Researcher: The target is a tetratricopeptide repeat protein from Catellatospora coxensis, and the site lies almost entirely on its helices. The binder is an 84-residue minibinder.

Target: QARAMKEDVLGRLRRLLGDDHPDTISASGSLASTLHSLGDYGRARAMKEDVLGRLRRLLGDDHPATLDARFDIAVMDTFRGSLITARSEADDICRHQTRILGARHPDTQRTRELSDYLALRMGGRVKTSAKKPKRKK

Starting binder: MSEEKYEEILKKYYEVYLYAYFFFSEKSDARDEFLKFYQKLKEKDENAIEDVKEFLKRIYDEYGDKIENEEFKKALEELIEELE

Structure prediction before any mutation:
């Protein structure tokens, strides 16, 4: 199983290289993504938070890797139903990216699109009406 | 199609993209492909709906058996069916 293999690799990297080594951080992020894709949203988020903390310390708030980890957490918060938190995160990431890369940069636009999606989610559900033309199937 | 239906498709497509985001590795081009087709939908490009349908079918045909998250698989299947 991919999860079990990644857990073993991460354990070995921690022992051999330490928690702050780039390979160890990368392996931890990869395992977090795998946990998320399997539906283990809370553990995935906790692991990505640890990765973010290390990236901030080592590379700074404006580094692309740091901002990517923050974006990942905002997506994870979306799946956990923490929509207000996720949108606040996306908006702050977008402010950083706008300052550094410009409003038209693809990374800035990706983050803005997440914020826009979250705004629609928080404005309420669109109910499927039995009286309307089929929209599913 | 109505504007309301079109906007609902946009929203459902983005949700599928978010599931796909962690399913595909950073090395895969699929993340960029999902965003490319999202832009086509947003801009209402000629054939955008058909292009998206073909793309999602290719993703489903190639990866559907590997999707272990039932929520992701269901969201993808339902969107493909809605575009039929």
């Amino acid at each position: 199983q991919a999860r079990a293999m990644k857990e073993d690799v991460l354990g070995r990297l921690r022992r051999l290289l330490g928690d702050d080594h780039p390979d160890t951080i990368s392996a931890s992020g990869s395992l977090a993504s795998t946990l998320h894709s399997l539906g283990d949203y809370g553990r995935a988020r906790a692991m990505k938070e640890d990765v973010l903390g290390r990236l901030r310390r080592l590379l700074g708030d404006d580094h692309p890797a740091t901002l990517d980890a923050r974006f990942d957490i905002a997506v994870m918060d979306t799946f956990r139903g923490s929509l207000i938190t996720a949108r606040s995160e996306a908006d702050d990431i977008c402010r950083h990216q706008t300052r550094i890369l410009g409003a038209r940069h693809p990374d800035t636009q990706r983050t803005r699109e997440l914020s826009d999606y979250l705004a629609l989610r928080m404005g309420g559900r669109v109910k499927t009406s039995a009286k309307k033309p089929k929209r599913k199937k | 199609m109505s504007e309301e239906k079109y906007e609902e498709i946009l929203k459902k497509y983005y949700e599928v993209y978010l599931y796909a985001y962690f399913f595909f590795s950073e090395k895969s081009d699929a993340r960029d492909e999902f965003l490319k087709f999202y832009q086509k939908l947003k801009e209402k490009d000629e054939n955008a709906i058909e292009d998206v349908k073909e793309f999602l079918k290719r993703i489903y045909d190639e990866y559907g058996d590997k999707i272990e998250n039932e929520e992701f698989k269901k969201a993808l299947e339902e969107l493909i069916e809605e575009l039929e």

How do they meet?

Modeller: The structures and binding changes here are all computed predictions, not lab measurements. On the binder's first helix, Tyr14, Leu18 and Tyr19 cover a patch including target Val75, Phe79, Leu114 and Tyr117, while binder Tyr21 and Phe22 lie around target Asp72. The binder's second helix faces target Glu113.

Researcher: Does K5V/E8D make it bind better?

Modeller: No, predicted binding stays about the same. Neither first-helix position holds a steady target contact before or after, which probably explains the indifference. The starting design remains the current lead.

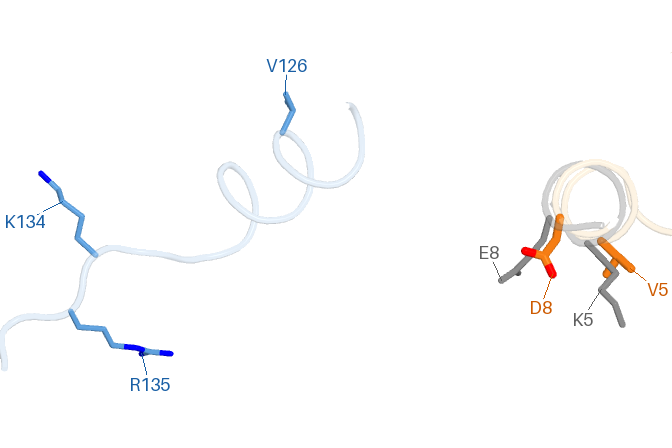
K5V/E8D with target Val126, Lys134 and Arg135, showing old side chains in gray, new ones in orange and target residues in blue. The close-ups each come from a single predicted structure, whose polar contacts are dashed; the text goes by what most predictions agree on, which may be fewer bonds.

Researcher: How does Y19I/Y21D/Y38K look for binding?

Modeller: Poor; predicted binding deteriorates. Binder Ile19 still touches target Phe79, and binder Lys38 adds a salt bridge to target Glu113. But replacing binder Tyr21 removes its packing against target Phe71 and Asp72 and its hydrogen bond to the latter. Binder Leu18 also loses target Leu114 and Tyr117. The lost packing may outweigh the new charge pair.

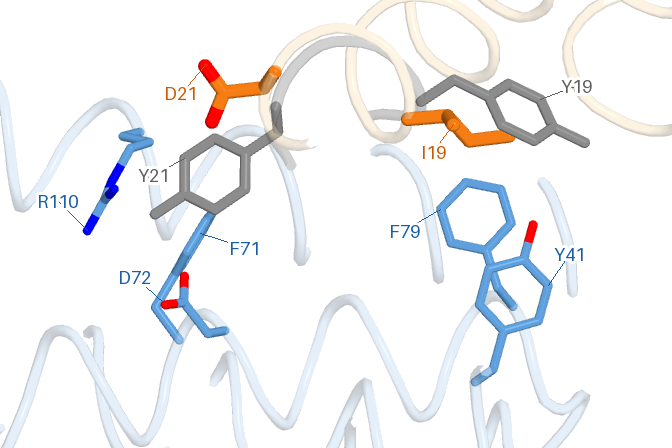
Y19I/Y21D with target Phe71, Asp72 and Phe79.

Researcher: Which way does binding move with Y14F/E71D?

Modeller: Upward: predicted binding improves, and this mutant becomes the current lead. Binder Phe14 stays against target Glu113, Leu114 and Tyr117, giving up the hydroxyl that bonded to the Leu114 backbone. Binder positions 71, on the fourth helix, and 69 both lose hydrogen bonds to target Tyr41. Those bonds seem dispensable, though the contacts don't explain the gain.

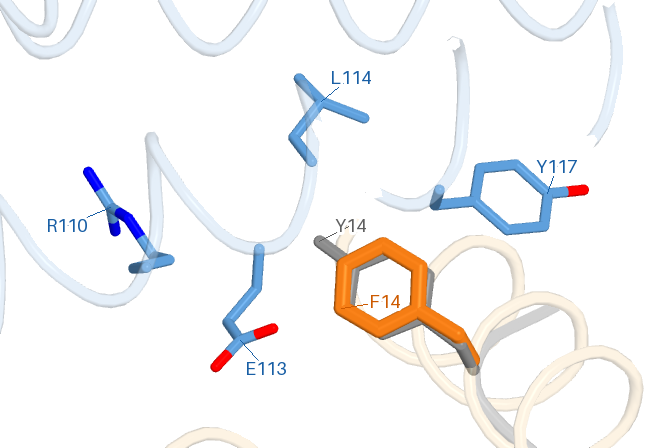
Y14F with target Glu113, Leu114 and Tyr117.

Researcher: Does E26D/L35F/Q39M improve binding?

Modeller: Yes, modelled binding goes up, and all three swaps carry forward. In a binder loop, Glu26 sat near the like-charged target Asp72, whereas Asp26 pairs with target Lys6. On the binder's second helix, Phe35 extends leucine's contact with target Arg110 to Gln109 and Glu113, and binder Met39 rests against Glu113, which glutamine only grazed. Better charge pairing and broader packing may both contribute.

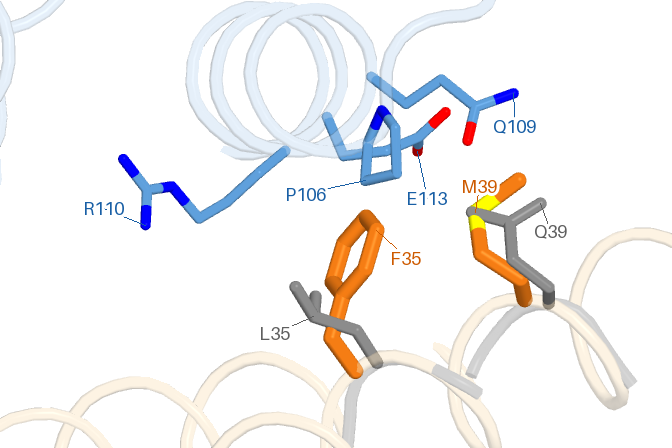
L35F/Q39M with target Gln109, Arg110 and Glu113.

Researcher: How does F14E/L18T/S25R/Y38F look?

Modeller: Very poor; predicted binding falls sharply, with no reliable placement of the binder. In the current lead, Phe14 and Leu18 cover target Leu114 and Tyr117, so a charge and a small polar group probably suit that surface badly. The mutant also removes the binder Tyr38 hydroxyl that bonds to target Glu113, and puts a bulky arginine where binder Ser25 skims target Ser33.

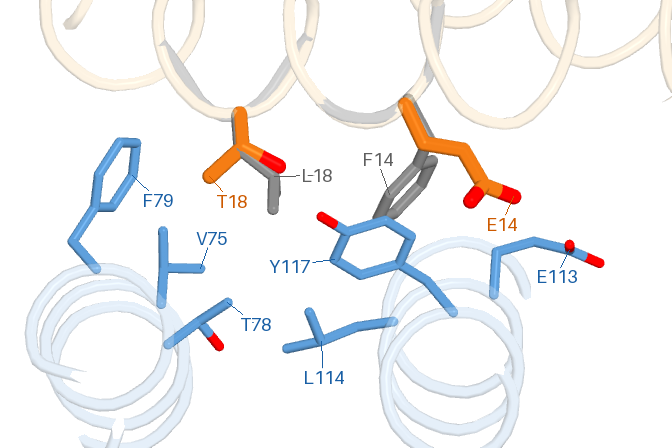
L18T/F14E laid onto the current lead's pose, with target Val75, Phe79, Leu114 and Tyr117.

Researcher: For Y17L/Y21F/F22A/F23Q, what is the direction of any change?

Modeller: Downward: computed binding deteriorates. Binder Phe22 fits against target Ser33, His36, Asp72, Val75 and Met76, a surface alanine hardly reaches. Binder Phe21 keeps target Phe71 but cannot hydrogen-bond to Asp72, and binder position 17 loses target Arg110. Binder position 23 stays marginal. Several losses coincide, so none can take the blame alone.

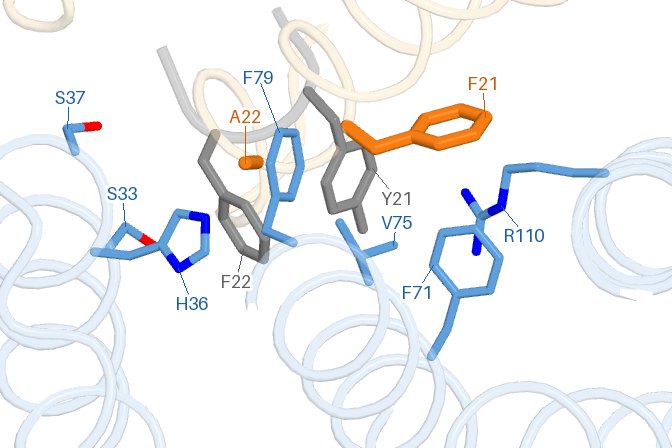
F22A/Y21F with target Ser33, His36, Phe71 and Val75.

Researcher: Does Y21M/F22Y/F23M bind better?

Modeller: No, it is predicted to bind worse. Binder Met21 keeps target Phe71 but loses Asp72. Binder Tyr22 supplies its own hydrogen bond to that aspartate while losing target Met76, and binder position 23 still only brushes target Ser37. A hydrogen bond from the neighbouring position apparently cannot replace the original fit of the two rings.

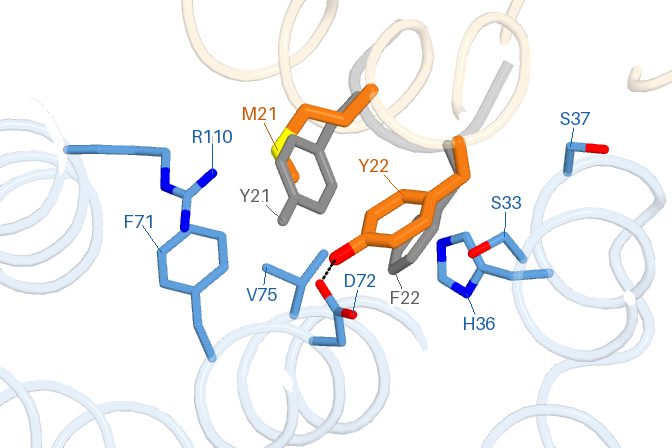
F22Y/Y21M with target His36, Phe71, Asp72 and Val75.

Researcher: What is the outlook for F14D/Y21D?

Modeller: Very poor; expected binding drops steeply, and no dependable bound arrangement emerges. Both binder rings become short acids, at positions that faced target Glu113 and Asp72 respectively. Lost packing combined with charge repulsion is a likely cause.

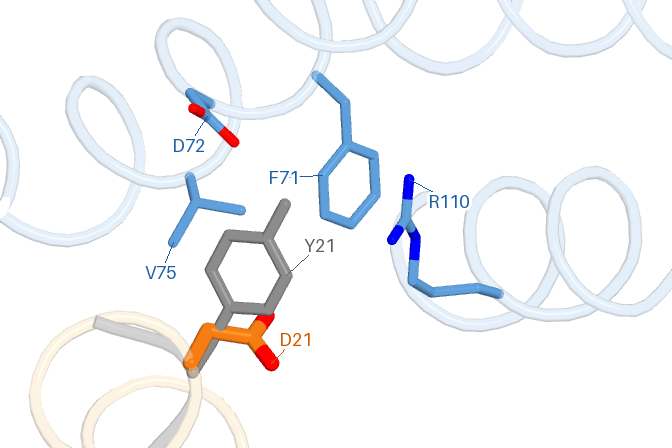
Y21D laid onto the current lead's pose, with target Phe71, Asp72, Val75 and Arg110.

Researcher: Does E7L/E15S move binding either way?

Modeller: No real change is predicted, so the current lead stays. Binder position 7 has no steady contact in either form. Binder Ser15 still touches target Tyr117 without glutamate's hydrogen bond, suggesting that this bond adds little.

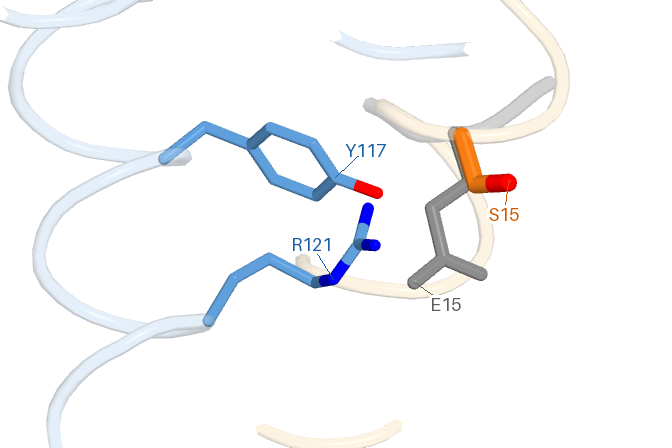
E15S with target Tyr117 and Arg121.

Researcher: Does Y19F/N69D help binding?

Modeller: No, modelled binding stays about level, and neither swap is kept. Binder Phe19 meets target Phe79 as tyrosine did, so the hydroxyl looks unnecessary. Binder loop position 69 only skims target Ser37 and Tyr41, whether amide or acid.

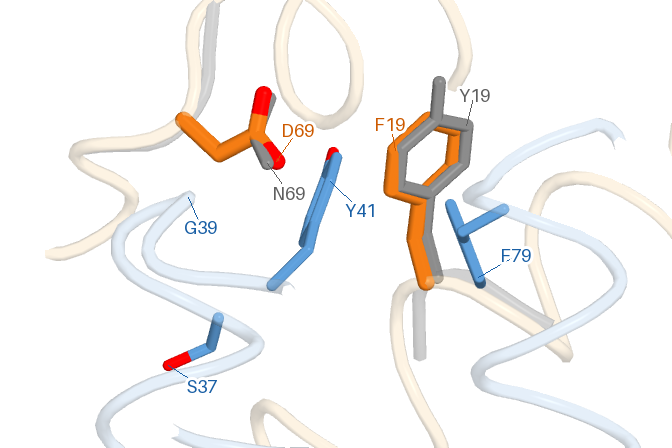
Y19F/N69D with target Ser37, Tyr41 and Phe79.

Researcher: How does F14W/E15D/F35H/Y38H look?

Modeller: Very poor; predicted binding is far weaker. Binder Trp14 and His38 keep their predecessors' partners, and binder Asp15 gains a salt bridge to target Arg121. However, binder His35 only grazes target Gln109, Arg110 and Glu113, while binder Lys11 and Tyr17 lose target Tyr117 and Arg110 respectively. The smaller, more polar ring at 35 may pack poorly, or tryptophan may crowd its neighbours.

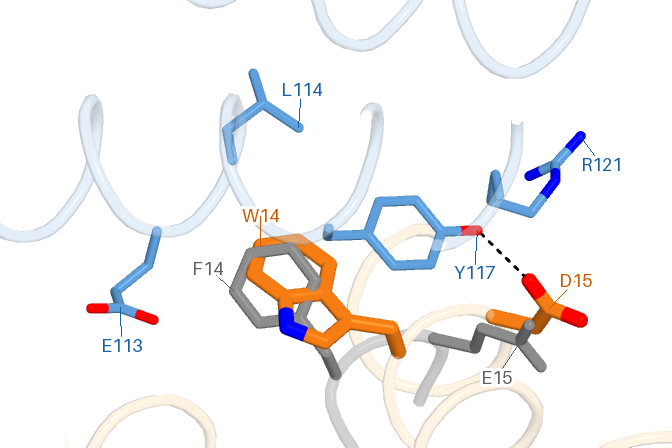
F14W/E15D with target Glu113, Leu114, Tyr117 and Arg121.

Researcher: Which direction does K11E/F22K/K42Q/E68R take?

Modeller: Steeply downward in predicted binding. Binder Lys22 puts a charge beside target Val75 and Phe79 and loses the ring's contacts with Ser33, Asp72 and Met76. Neutral binder Gln42 gives up salt bridges to target Glu113 and Asp116. Binder Glu11 loses target Leu120, and binder Arg68 finds no steady partner. The swaps at 22 and 42 seem the likeliest causes.

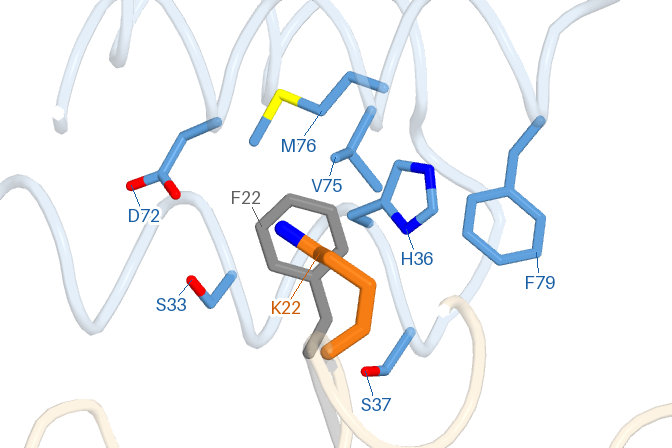
F22K with target His36, Asp72, Val75, Met76 and Phe79.

Researcher: Is binding any better with L18R/Y21S/F22V/Y38G?

Modeller: No, it is predicted to be far worse, and the binder cannot be placed with confidence. Binder Leu18 lay among target Val75, Phe79, Leu114 and Tyr117, an unfavorable setting for charged arginine. The other swaps strip away rings that met target Phe71, His36 and Glu113, probably leaving too little complementary surface.

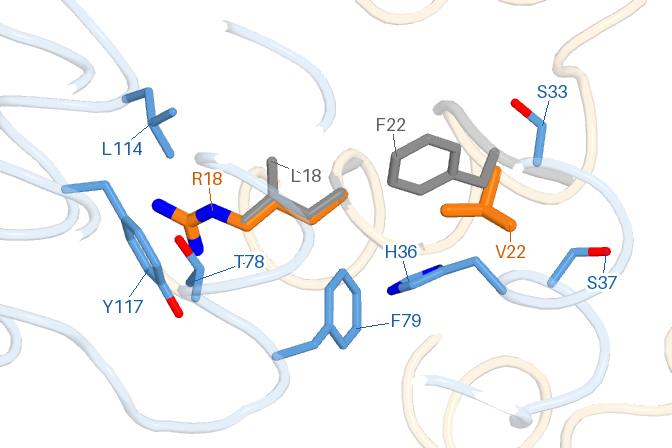
L18R/F22V laid onto the current lead's pose, with target His36, Phe79, Leu114 and Tyr117.

Researcher: How does E7L/K11M/Y19H/Y38H look for binding?

Modeller: Promising: predicted binding improves, making this the current lead. Binder Met11 lies against target Tyr117 and Leu120, as lysine did, and adds Arg121, plausibly because an uncharged chain sits more easily beside arginine. Binder Leu7 just reaches target Leu120, while binder His19 and His38 preserve the contacts with target Phe79 and Glu113. Elsewhere, binder Asn69 gains hydrogen bonds to target Tyr41 and the Ser37 backbone, and binder Glu15 loses its hold on target Tyr117. No single swap can be credited.

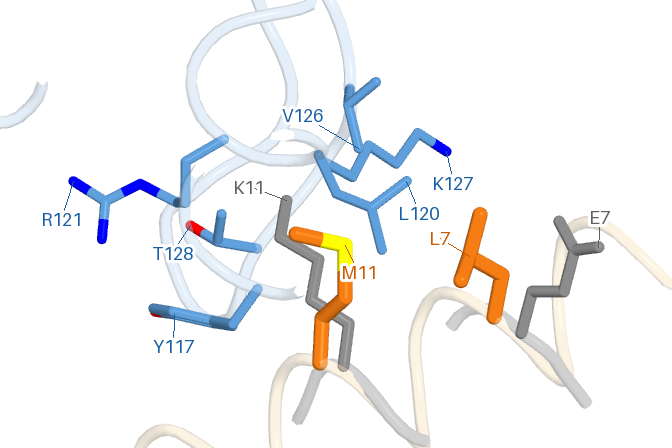
K11M/E7L with target Tyr117, Leu120 and Arg121.

Researcher: Which way does binding go with F14P/Y21N?

Modeller: Sharply downward, by the prediction. Binder Pro14 retains only target Tyr117, and proline may distort the first helix. Binder Asn21 still hydrogen-bonds to target Asp72 but lacks the ring's packing against Phe71, Asp72 and Arg110. Binder Met11 also loses target Tyr117 and Arg121.

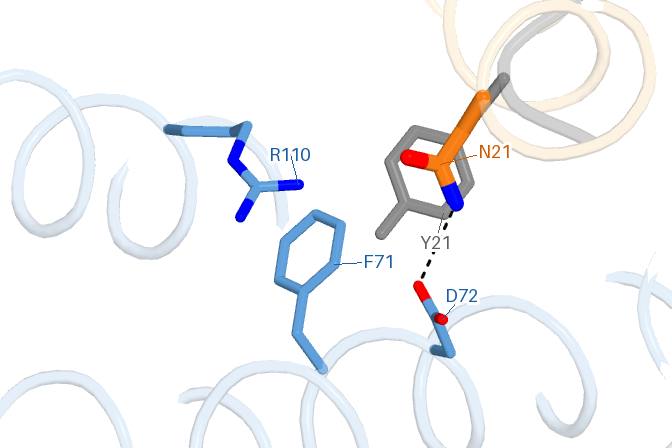
Y21N with target Phe71, Asp72 and Arg110.

Researcher: Does M11V/E15Y strengthen binding?

Modeller: No, computed binding stays about the same, and the current lead stands. Binder Val11 keeps target Tyr117 and Leu120, trading Arg121 for Val126, so another nonpolar chain seems acceptable here. Binder Tyr15 reaches target Phe79, where glutamate only brushed Tyr117, without evident net benefit.

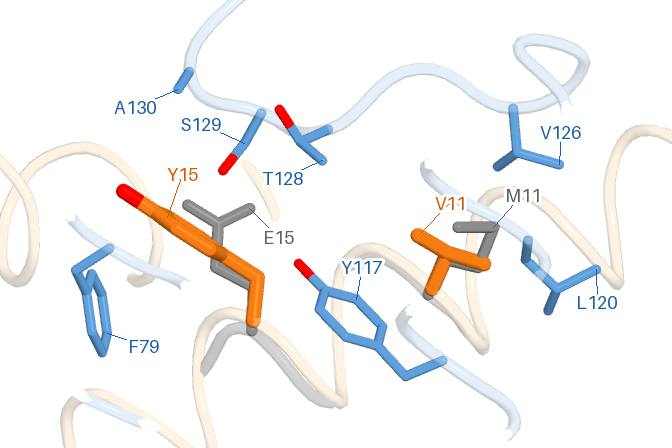
M11V/E15Y with target Phe79, Tyr117, Leu120 and Val126.

Researcher: How does H38R/M39H look?

Modeller: Very poor; predicted binding deteriorates greatly. Binder Arg38 forms a salt bridge with target Glu113, but binder His39 loses methionine's contact there. Binder Lys42 also loses its packing against target Glu113 and its bridge to Asp116. The added charge apparently cannot compensate for a looser fit along the second helix.

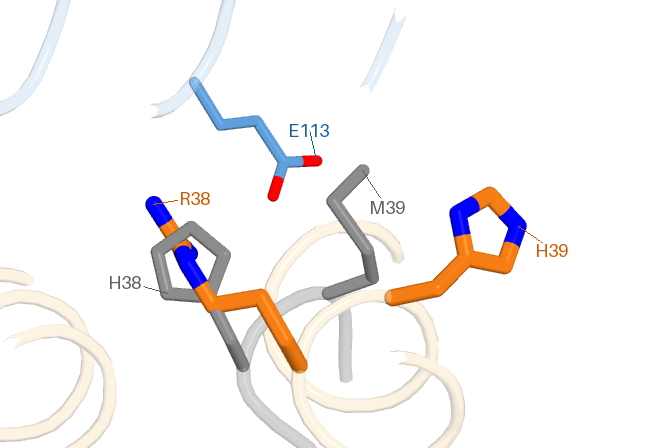
H38R/M39H with target Glu113.

Researcher: Which design comes out best overall?

Modeller: The one combining Y14F/E71D, E26D/L35F/Q39M and E7L/K11M/Y19H/Y38H. Its predicted binding is far better than the starting design's, and its interface is modelled with confidence.

Final binder: MSEEKYLEILMKYFEVYLHAYFFFSDKSDARDEFFKFHMKLKEKDENAIEDVKEFLKRIYDEYGDKIENEDFKKALEELIEELE

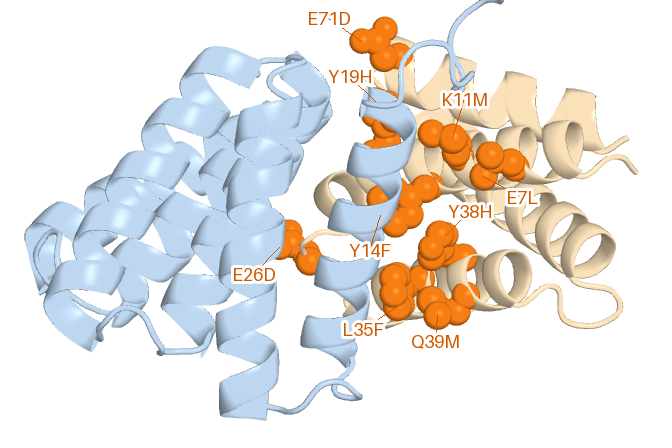
The final complex, with the target pale blue, the binder pale orange and side chains that differ from the start as orange spheres.

Researcher: So what does this target want from a binder?

Modeller: The predictions favor a largely nonpolar face on the binder's first helix: Phe14 and Leu18 over target Leu114 and Tyr117, Phe22 against target His36, Val75 and Met76, and Tyr21 offering a ring to target Phe71 and a hydroxyl to Asp72. Binder position 11 suits methionine or valine, and 19 accepts several kinds of ring.

Around target Glu113, they favor packing from binder Phe35 and Met39, a hydrogen-bonding histidine or tyrosine at 38, and Lys42 bridging to target Glu113 and Asp116. Binder Asp26 complements target Lys6.

They disfavor charged or much smaller residues at binder positions 14, 18, 21 and 22, proline within that helix, and salt bridges gained while packing is lost. Since every mutant combines swaps, these preferences for individual positions remain inferences.